Substitutions in a minibinder against a bacterial 8-oxo-dGTP diphosphatase

The target is an 8-oxo-dGTP diphosphatase from Bacillota: MQGYNCIIVYNEKNSRLLFCKRSKAPYLGLYNLVGGKIEQKEDGFEAAYRELEEETGINRTQIILNHMMDFTYYNQNCYVEVYVGYLKENVVLREEAHPLVWMGLGEDFFDRNRFAGEGNIGHMLEQVKCYGVGITKTL

The starting binder has 68 residues: VRSNDNVRLRRVGPRAIEITWKNGDIITHRNFRLDPDRVRAVDDVVAFESAATGKTYFLARAENAGPF

Structure prediction before any mutation:
Amino acid sequence: MQGYNCIIVYNEKNSRLLFCKRSKAPYLGLYNLVGGKIEQKEDGFEAAYRELEEETGINRTQIILNHMMDFTYYNQNCYVEVYVGYLKENVVLREEAHPLVWMGLGEDFFDRNRFAGEGNIGHMLEQVKCYGVGITKTL
Amino acid sequence: VRSNDNVRLRRVGPRAIEITWKNGDIITHRNFRLDPDRVRAVDDVVAFESAATGKTYFLARAENAGPF
Repeated sequence: MQGYNCIIVYNEKNSRLLFCKRSKAPYLGLYNLVGGKIEQKEDGFEAAYRELEEETGINRTQIILNHMMDFTYYNQNCYVEVYVGYLKENVVLREEAHPLVWMGLGEDFFDRNRFAGEGNIGHMLEQVKCYGVGITKTL
Repeated sequence: VRSNDNVRLRRVGPRAIEITWKNGDIITHRNFRLDPDRVRAVDDVVAFESAATGKTYFLARAENAGPF
């Protein structure tokens, strides 16, 4: 079963979320979370930190990632691991495949004309809010 | 968990539920704060109530599982 990750990144001030703007299909021109495929024999945390650094330049000294939730889609034979992290400091991003943008928390993340995943990003962010942002970072 | 005619819910772990939609789509959802006793089907969506905040979040069936 192919694993994927999504990485929700809050800036140091907890005032913005990190997105990429898709530069190719699917979802061309829409905003998506950072993430990608979990490679064979790769640990989920290793994959999350690797994808984040490859796409943004953010390294593991700058952020602690928390494995918050999973979705397994049996009919599609795949699963998604969702990580949440808060930057320890302001960082200079390094773009690789897609432009990066910091977005305010007040956006409509369910808007399918602006955000990839057909509402999934909105669902993930609402669960982060509902179950307490930063619970795992305080331990 | 509390199922209805549109959505079947099954506890599959202390922090995990299986969701079966009327069209046959099956999703297992795990969240480290999820309380299976506070999860119920409402119409064609799933309601999650947080004991910590008292808030309820709703999850609809996503048409696309490919996150990227």

The binder's third strand pairs with the target strand around Asp70 and Thr72. Binder Tyr57 lies against the target helix bearing His123 and Gln127, and the binder's tail reaches target Tyr4 and Cys6. All structures and outcomes here are computed predictions, untested by experiment. Each variant is made from and compared with the reference, the best design so far.

The first variant combines His29Ala and Arg33Asp, and the predicted outcome is a loss of affinity. Alanine in the pairing strand still touches target Phe71, but gives up histidine's packing against Met69 and its hydrogen bonds to Gln127 and the Asp70 backbone. Binder residue 33 stays against target Tyr131, although its reversed charge may also matter.

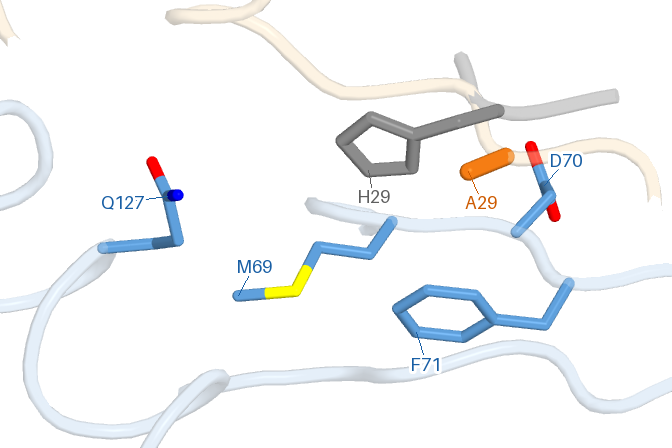
His29Ala beside target Met69, Asp70, Phe71 and Gln127, with the old side chain gray, the new one orange and target residues blue. These views use one predicted model apiece and draw its polar contacts as dashes; the text counts only contacts that most of the models share.

The binder with Pro67His is predicted to roughly match the reference. In a shifted pose, this tail residue leaves target Tyr4 and Val80 for Pro26, Tyr27 and Asn32, apparently an even trade.

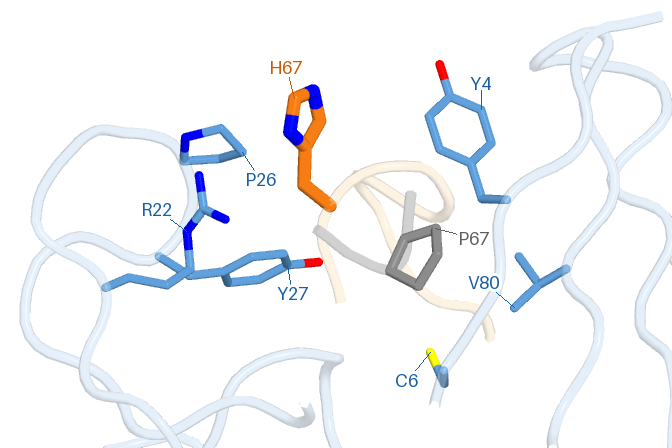
Pro67His with target Tyr4, Pro26, Tyr27 and Val80.

Together, Asp25Asn and Ala62Arg seem to leave predicted affinity intact. Binder residue 25 loses its hydrogen bond to target Asn75, and the arginine in the tail finds no lasting partner.

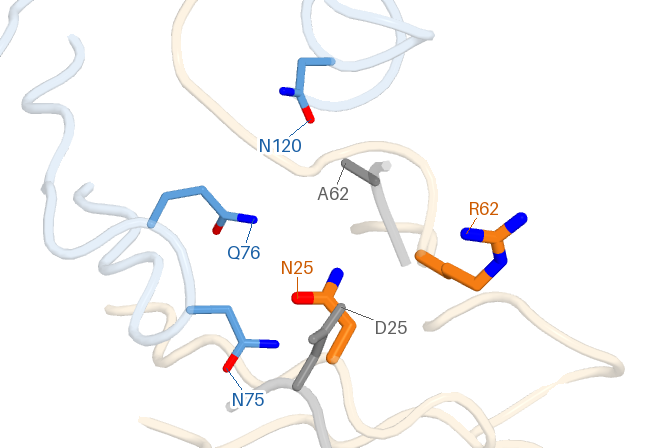
Asp25Asn and Ala62Arg with target Asn75, Gln76 and Asn120.

His29Asp with Asn64Met is expected to make the binder stick less tightly. No reliable pose emerges, so the new contacts are unknown. A carboxylate near target Asp70 could be unfavorable, but the tail substitution, which replaces a residue touching target Glu118, may contribute.

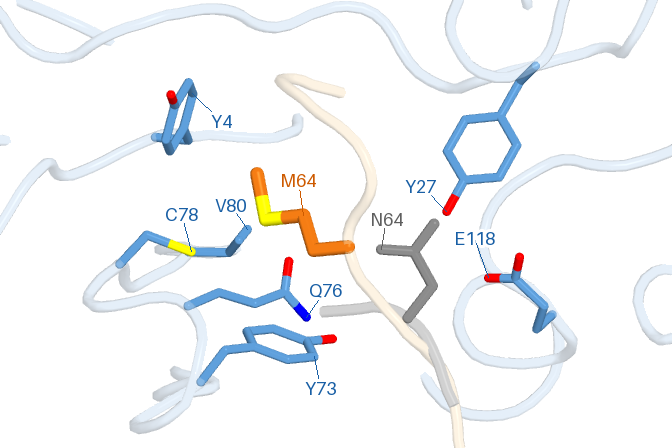
Asn64Met with target Tyr27, Tyr73, Gln76 and Glu118.

Arg30Pro yields a binder predicted to grip less firmly. Arginine forms both a salt bridge and a backbone hydrogen bond with target Asp70. Proline has neither a charge nor an amide hydrogen and probably disrupts strand pairing, though its pose is too uncertain to show this.

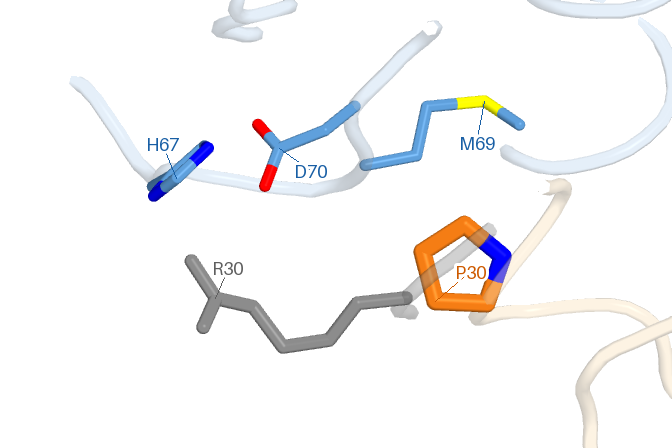
Arg30Pro with target His67, Met69 and Asp70.

Upon Phe68Val, the complex is predicted to form about as readily. The terminal ring rests on target Asn5, Cys6, Asn32 and Gly35, whereas the smaller valine meets Tyr4. The pose shifts, and new contacts along the target helix may compensate.

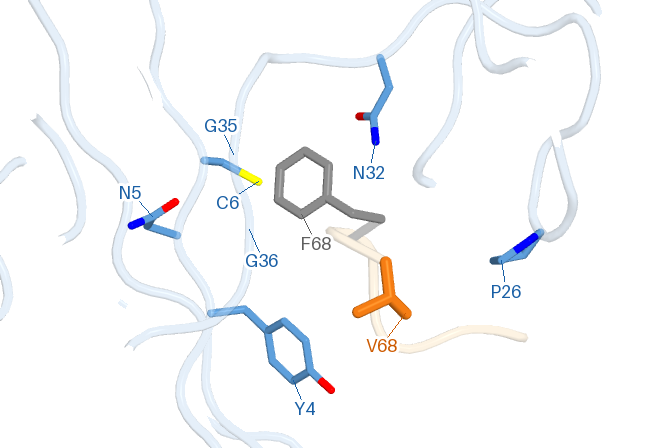
Phe68Val with target Tyr4, Asn5, Cys6, Asn32 and Gly35.

For Phe32Pro, the prediction is essentially no change in affinity. This loop residue, just past the pairing strand, loses its packing against target His67 and its backbone hydrogen bond to Met68. New contacts between binder Asn64 and target Pro26 and Tyr27 may offset this.

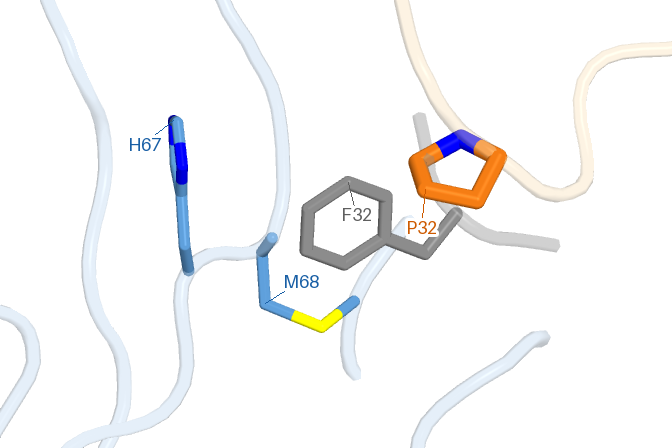
Phe32Pro with target His67 and Met68.

The binder with Ala62Ile is predicted to outbind the reference. Alanine only grazes target Asn120, while isoleucine packs against both Asn120 and Tyr73 as the pose adjusts. The larger, branched side chain plausibly buries surface that a methyl group cannot reach. This variant becomes the reference.

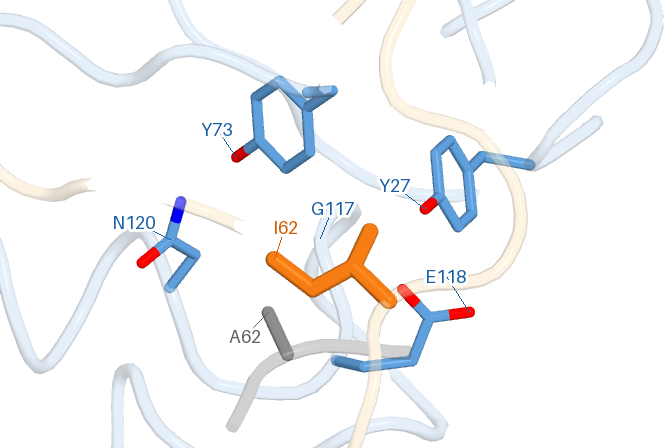
Ala62Ile with target Tyr73, Gly117, Glu118 and Asn120.

Pro67Ala seems to diminish predicted affinity. Alanine keeps the contact with target Pro26, and its backbone gains a hydrogen bond to Arg22. However, binder Ile62 parts from target Asn120, and binder Asn64 from target Tyr27, suggesting that costs elsewhere in the tail outweigh the new bond.

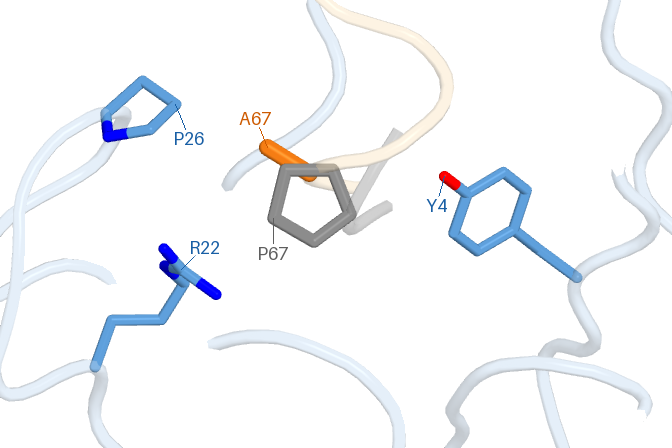
Pro67Ala with target Tyr4, Arg22 and Pro26.

Put simply, Phe32Lys is expected to make the binder stick more tightly. In the current reference, phenylalanine merely brushes target His123 and Gln127. With lysine the pose shifts, restoring packing and backbone pairing with target Met68, and binder His29 regains its hydrogen bond to the backbone of target Asp70. Lysine forms no salt bridge, so the benefit may lie in a better seated strand. The substitution is carried forward.

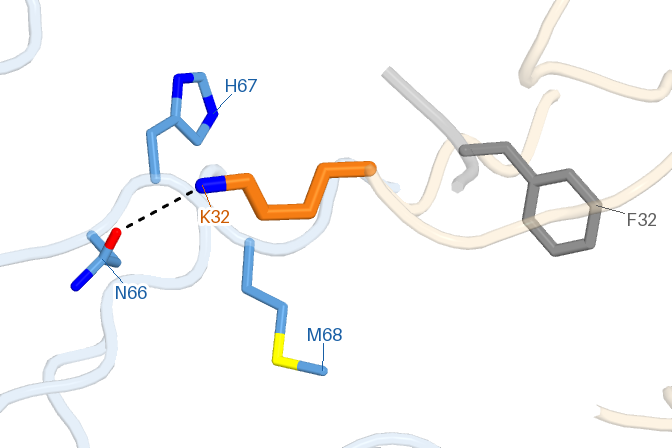
Phe32Lys with target Asn66, His67 and Met68, the old binder laid onto the new pose.

Ile62Met yields a binder predicted to grip less firmly. Isoleucine here touches target Glu118, Gly119, Asn120 and His123, and methionine retains only the last two. A flexible, unbranched chain apparently fits this surface less well.

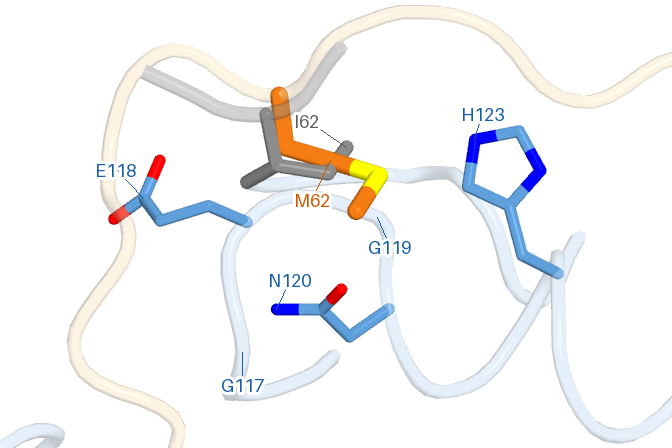
Ile62Met with target Glu118, Gly119, Asn120 and His123.

Upon Asn31Ser and Pro67Ala together, the complex is predicted to form far more readily. In the pairing strand, the smaller serine keeps the contact with target Met69 and the hydrogen bond to Gln127, while releasing Met68 and Tyr131. In the tail, proline has no stable contact in this reference, whereas alanine, in a shifted pose, lies against target Pro26 and Tyr27 and bonds through its backbone to Arg22. Since Pro67Ala alone is unfavorable in an earlier background, the gain could reflect the serine, the changed context or both. The pair joins the reference.

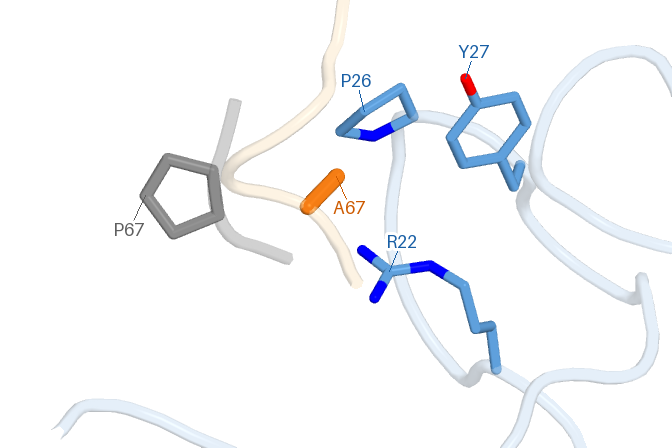
Pro67Ala with target Arg22, Pro26 and Tyr27, the old binder laid onto the new pose.

For Ile62Tyr, the predicted outcome is a loss of affinity. Tyrosine preserves contacts with target Tyr73, Gln76 and Gly117 and adds Tyr27, Glu118 and Asn120. Yet the backbone of binder Ala60 loses its hydrogen bond to target Asn120, so the bulky ring may gain contacts by displacing its neighbors.

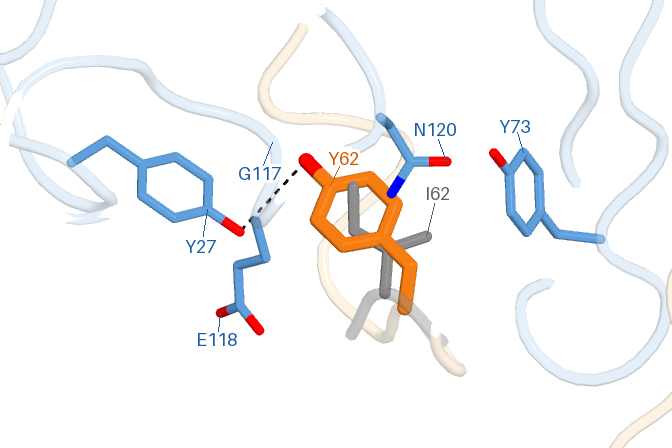
Ile62Tyr with target Tyr27, Tyr73, Gly117, Glu118 and Asn120.

The binder with Phe48Leu and Tyr57Glu is predicted to fall far short of the reference. Tyrosine covers target Phe110, His123, Glu126 and Gln127 and hydrogen bonds to the last. Glutamate holds none of them, perhaps because Glu126 repels it. On the binder's fifth strand, residue 48 moves from target His123 to Gln127 and Tyr131 as the pose shifts. The two effects cannot be separated.

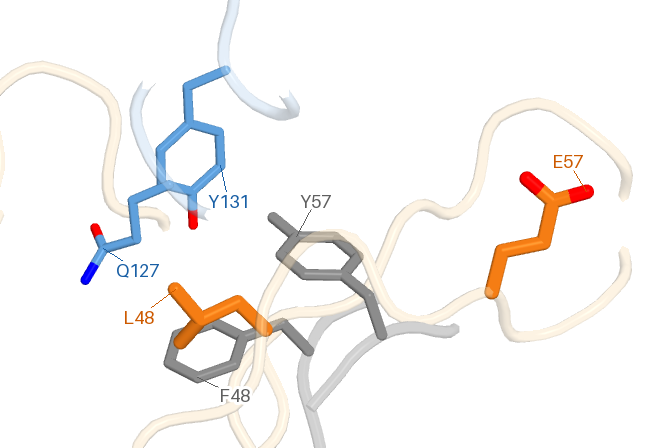
Tyr57Glu and Phe48Leu with target Gln127 and Tyr131, the old binder laid onto the new pose.

Phe58Lys with Ile62Ala seems to diminish predicted affinity sharply. Alanine retains target Tyr73 and Gln76 but loses Gly117, consistent with the earlier preference for isoleucine. Binder residue 58 hardly meets the target in either form, though lysine might disturb the binder's own packing.

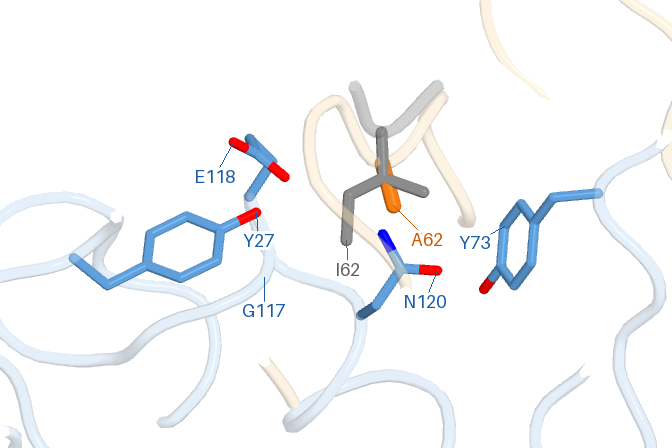
Ile62Ala with target Tyr73, Gly117, Glu118 and Asn120.

Ala60Phe with Asn64His is expected to leave the binder sticking much as before. Phenylalanine keeps the backbone hydrogen bond to target Asn120 and adds packing there and at Phe110 and Gly119. Histidine, like asparagine, rests on target Pro26 and Tyr27. The contacts do not explain why the extra packing brings no gain, and neither substitution is kept.

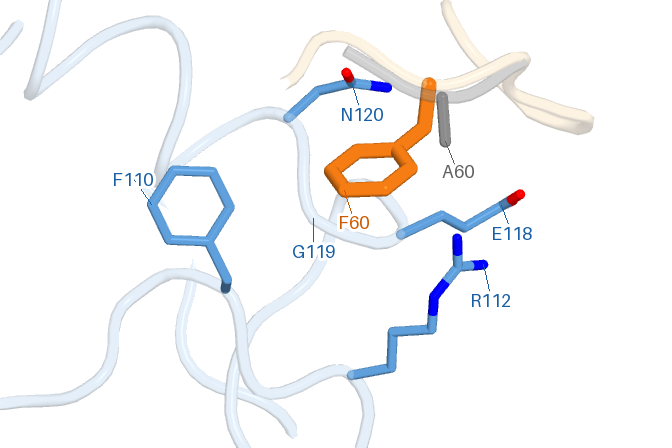
Ala60Phe with target Phe110, Gly119 and Asn120.

Phe48Gln yields a binder predicted to grip far less firmly. The polar glutamine loses the ring's contact with target His123, and binder Tyr57 also leaves that histidine. This suggests that the two aromatic residues work together against the helix.

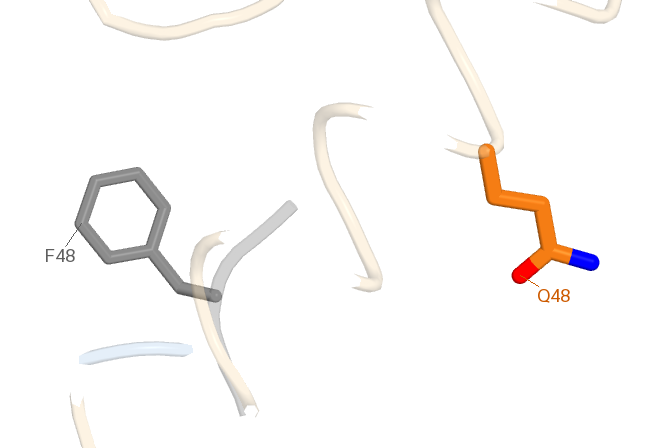
Phe48Gln, the old binder laid onto the new pose, with no target residue near enough to draw.

The best design overall carries Asn31Ser, Phe32Lys, Ala62Ile and Pro67Ala. Its interface is modelled with confidence, and it is predicted to bind far better than the starting binder.

Its sequence is: VRSNDNVRLRRVGPRAIEITWKNGDIITHRSKRLDPDRVRAVDDVVAFESAATGKTYFLARIENAGAF

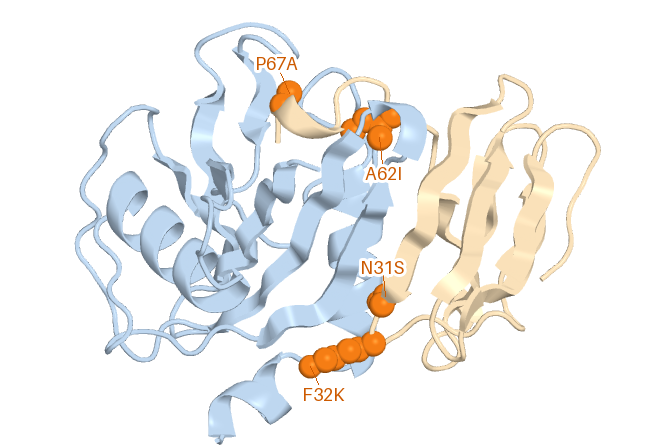
The final complex, with the target pale blue, the binder pale orange and side chains that differ from the start as orange spheres.

The predictions favor a binder whose residues 26 to 32 pair with the target backbone from Tyr74 to Met68. Along this stretch, they favor histidine at binder position 29 for packing and hydrogen bonding, arginine at 30 opposite target Asp70, and lysine at 32 against target Met68. Aromatic side chains at binder positions 48 and 57 cover the helix around target His123. In the binder's tail, position 62 does best with the medium-sized, branched isoleucine, and alanine at 67 is supported only in combination with serine at 31 and lysine at 32.

The predictions disfavor proline at binder position 30, glutamine at 48, and methionine or tyrosine in place of Ile62, along with the tested pairs that remove His29 or Tyr57. Additional tail contacts alone do not assure a predicted gain, especially when neighboring residues lose theirs.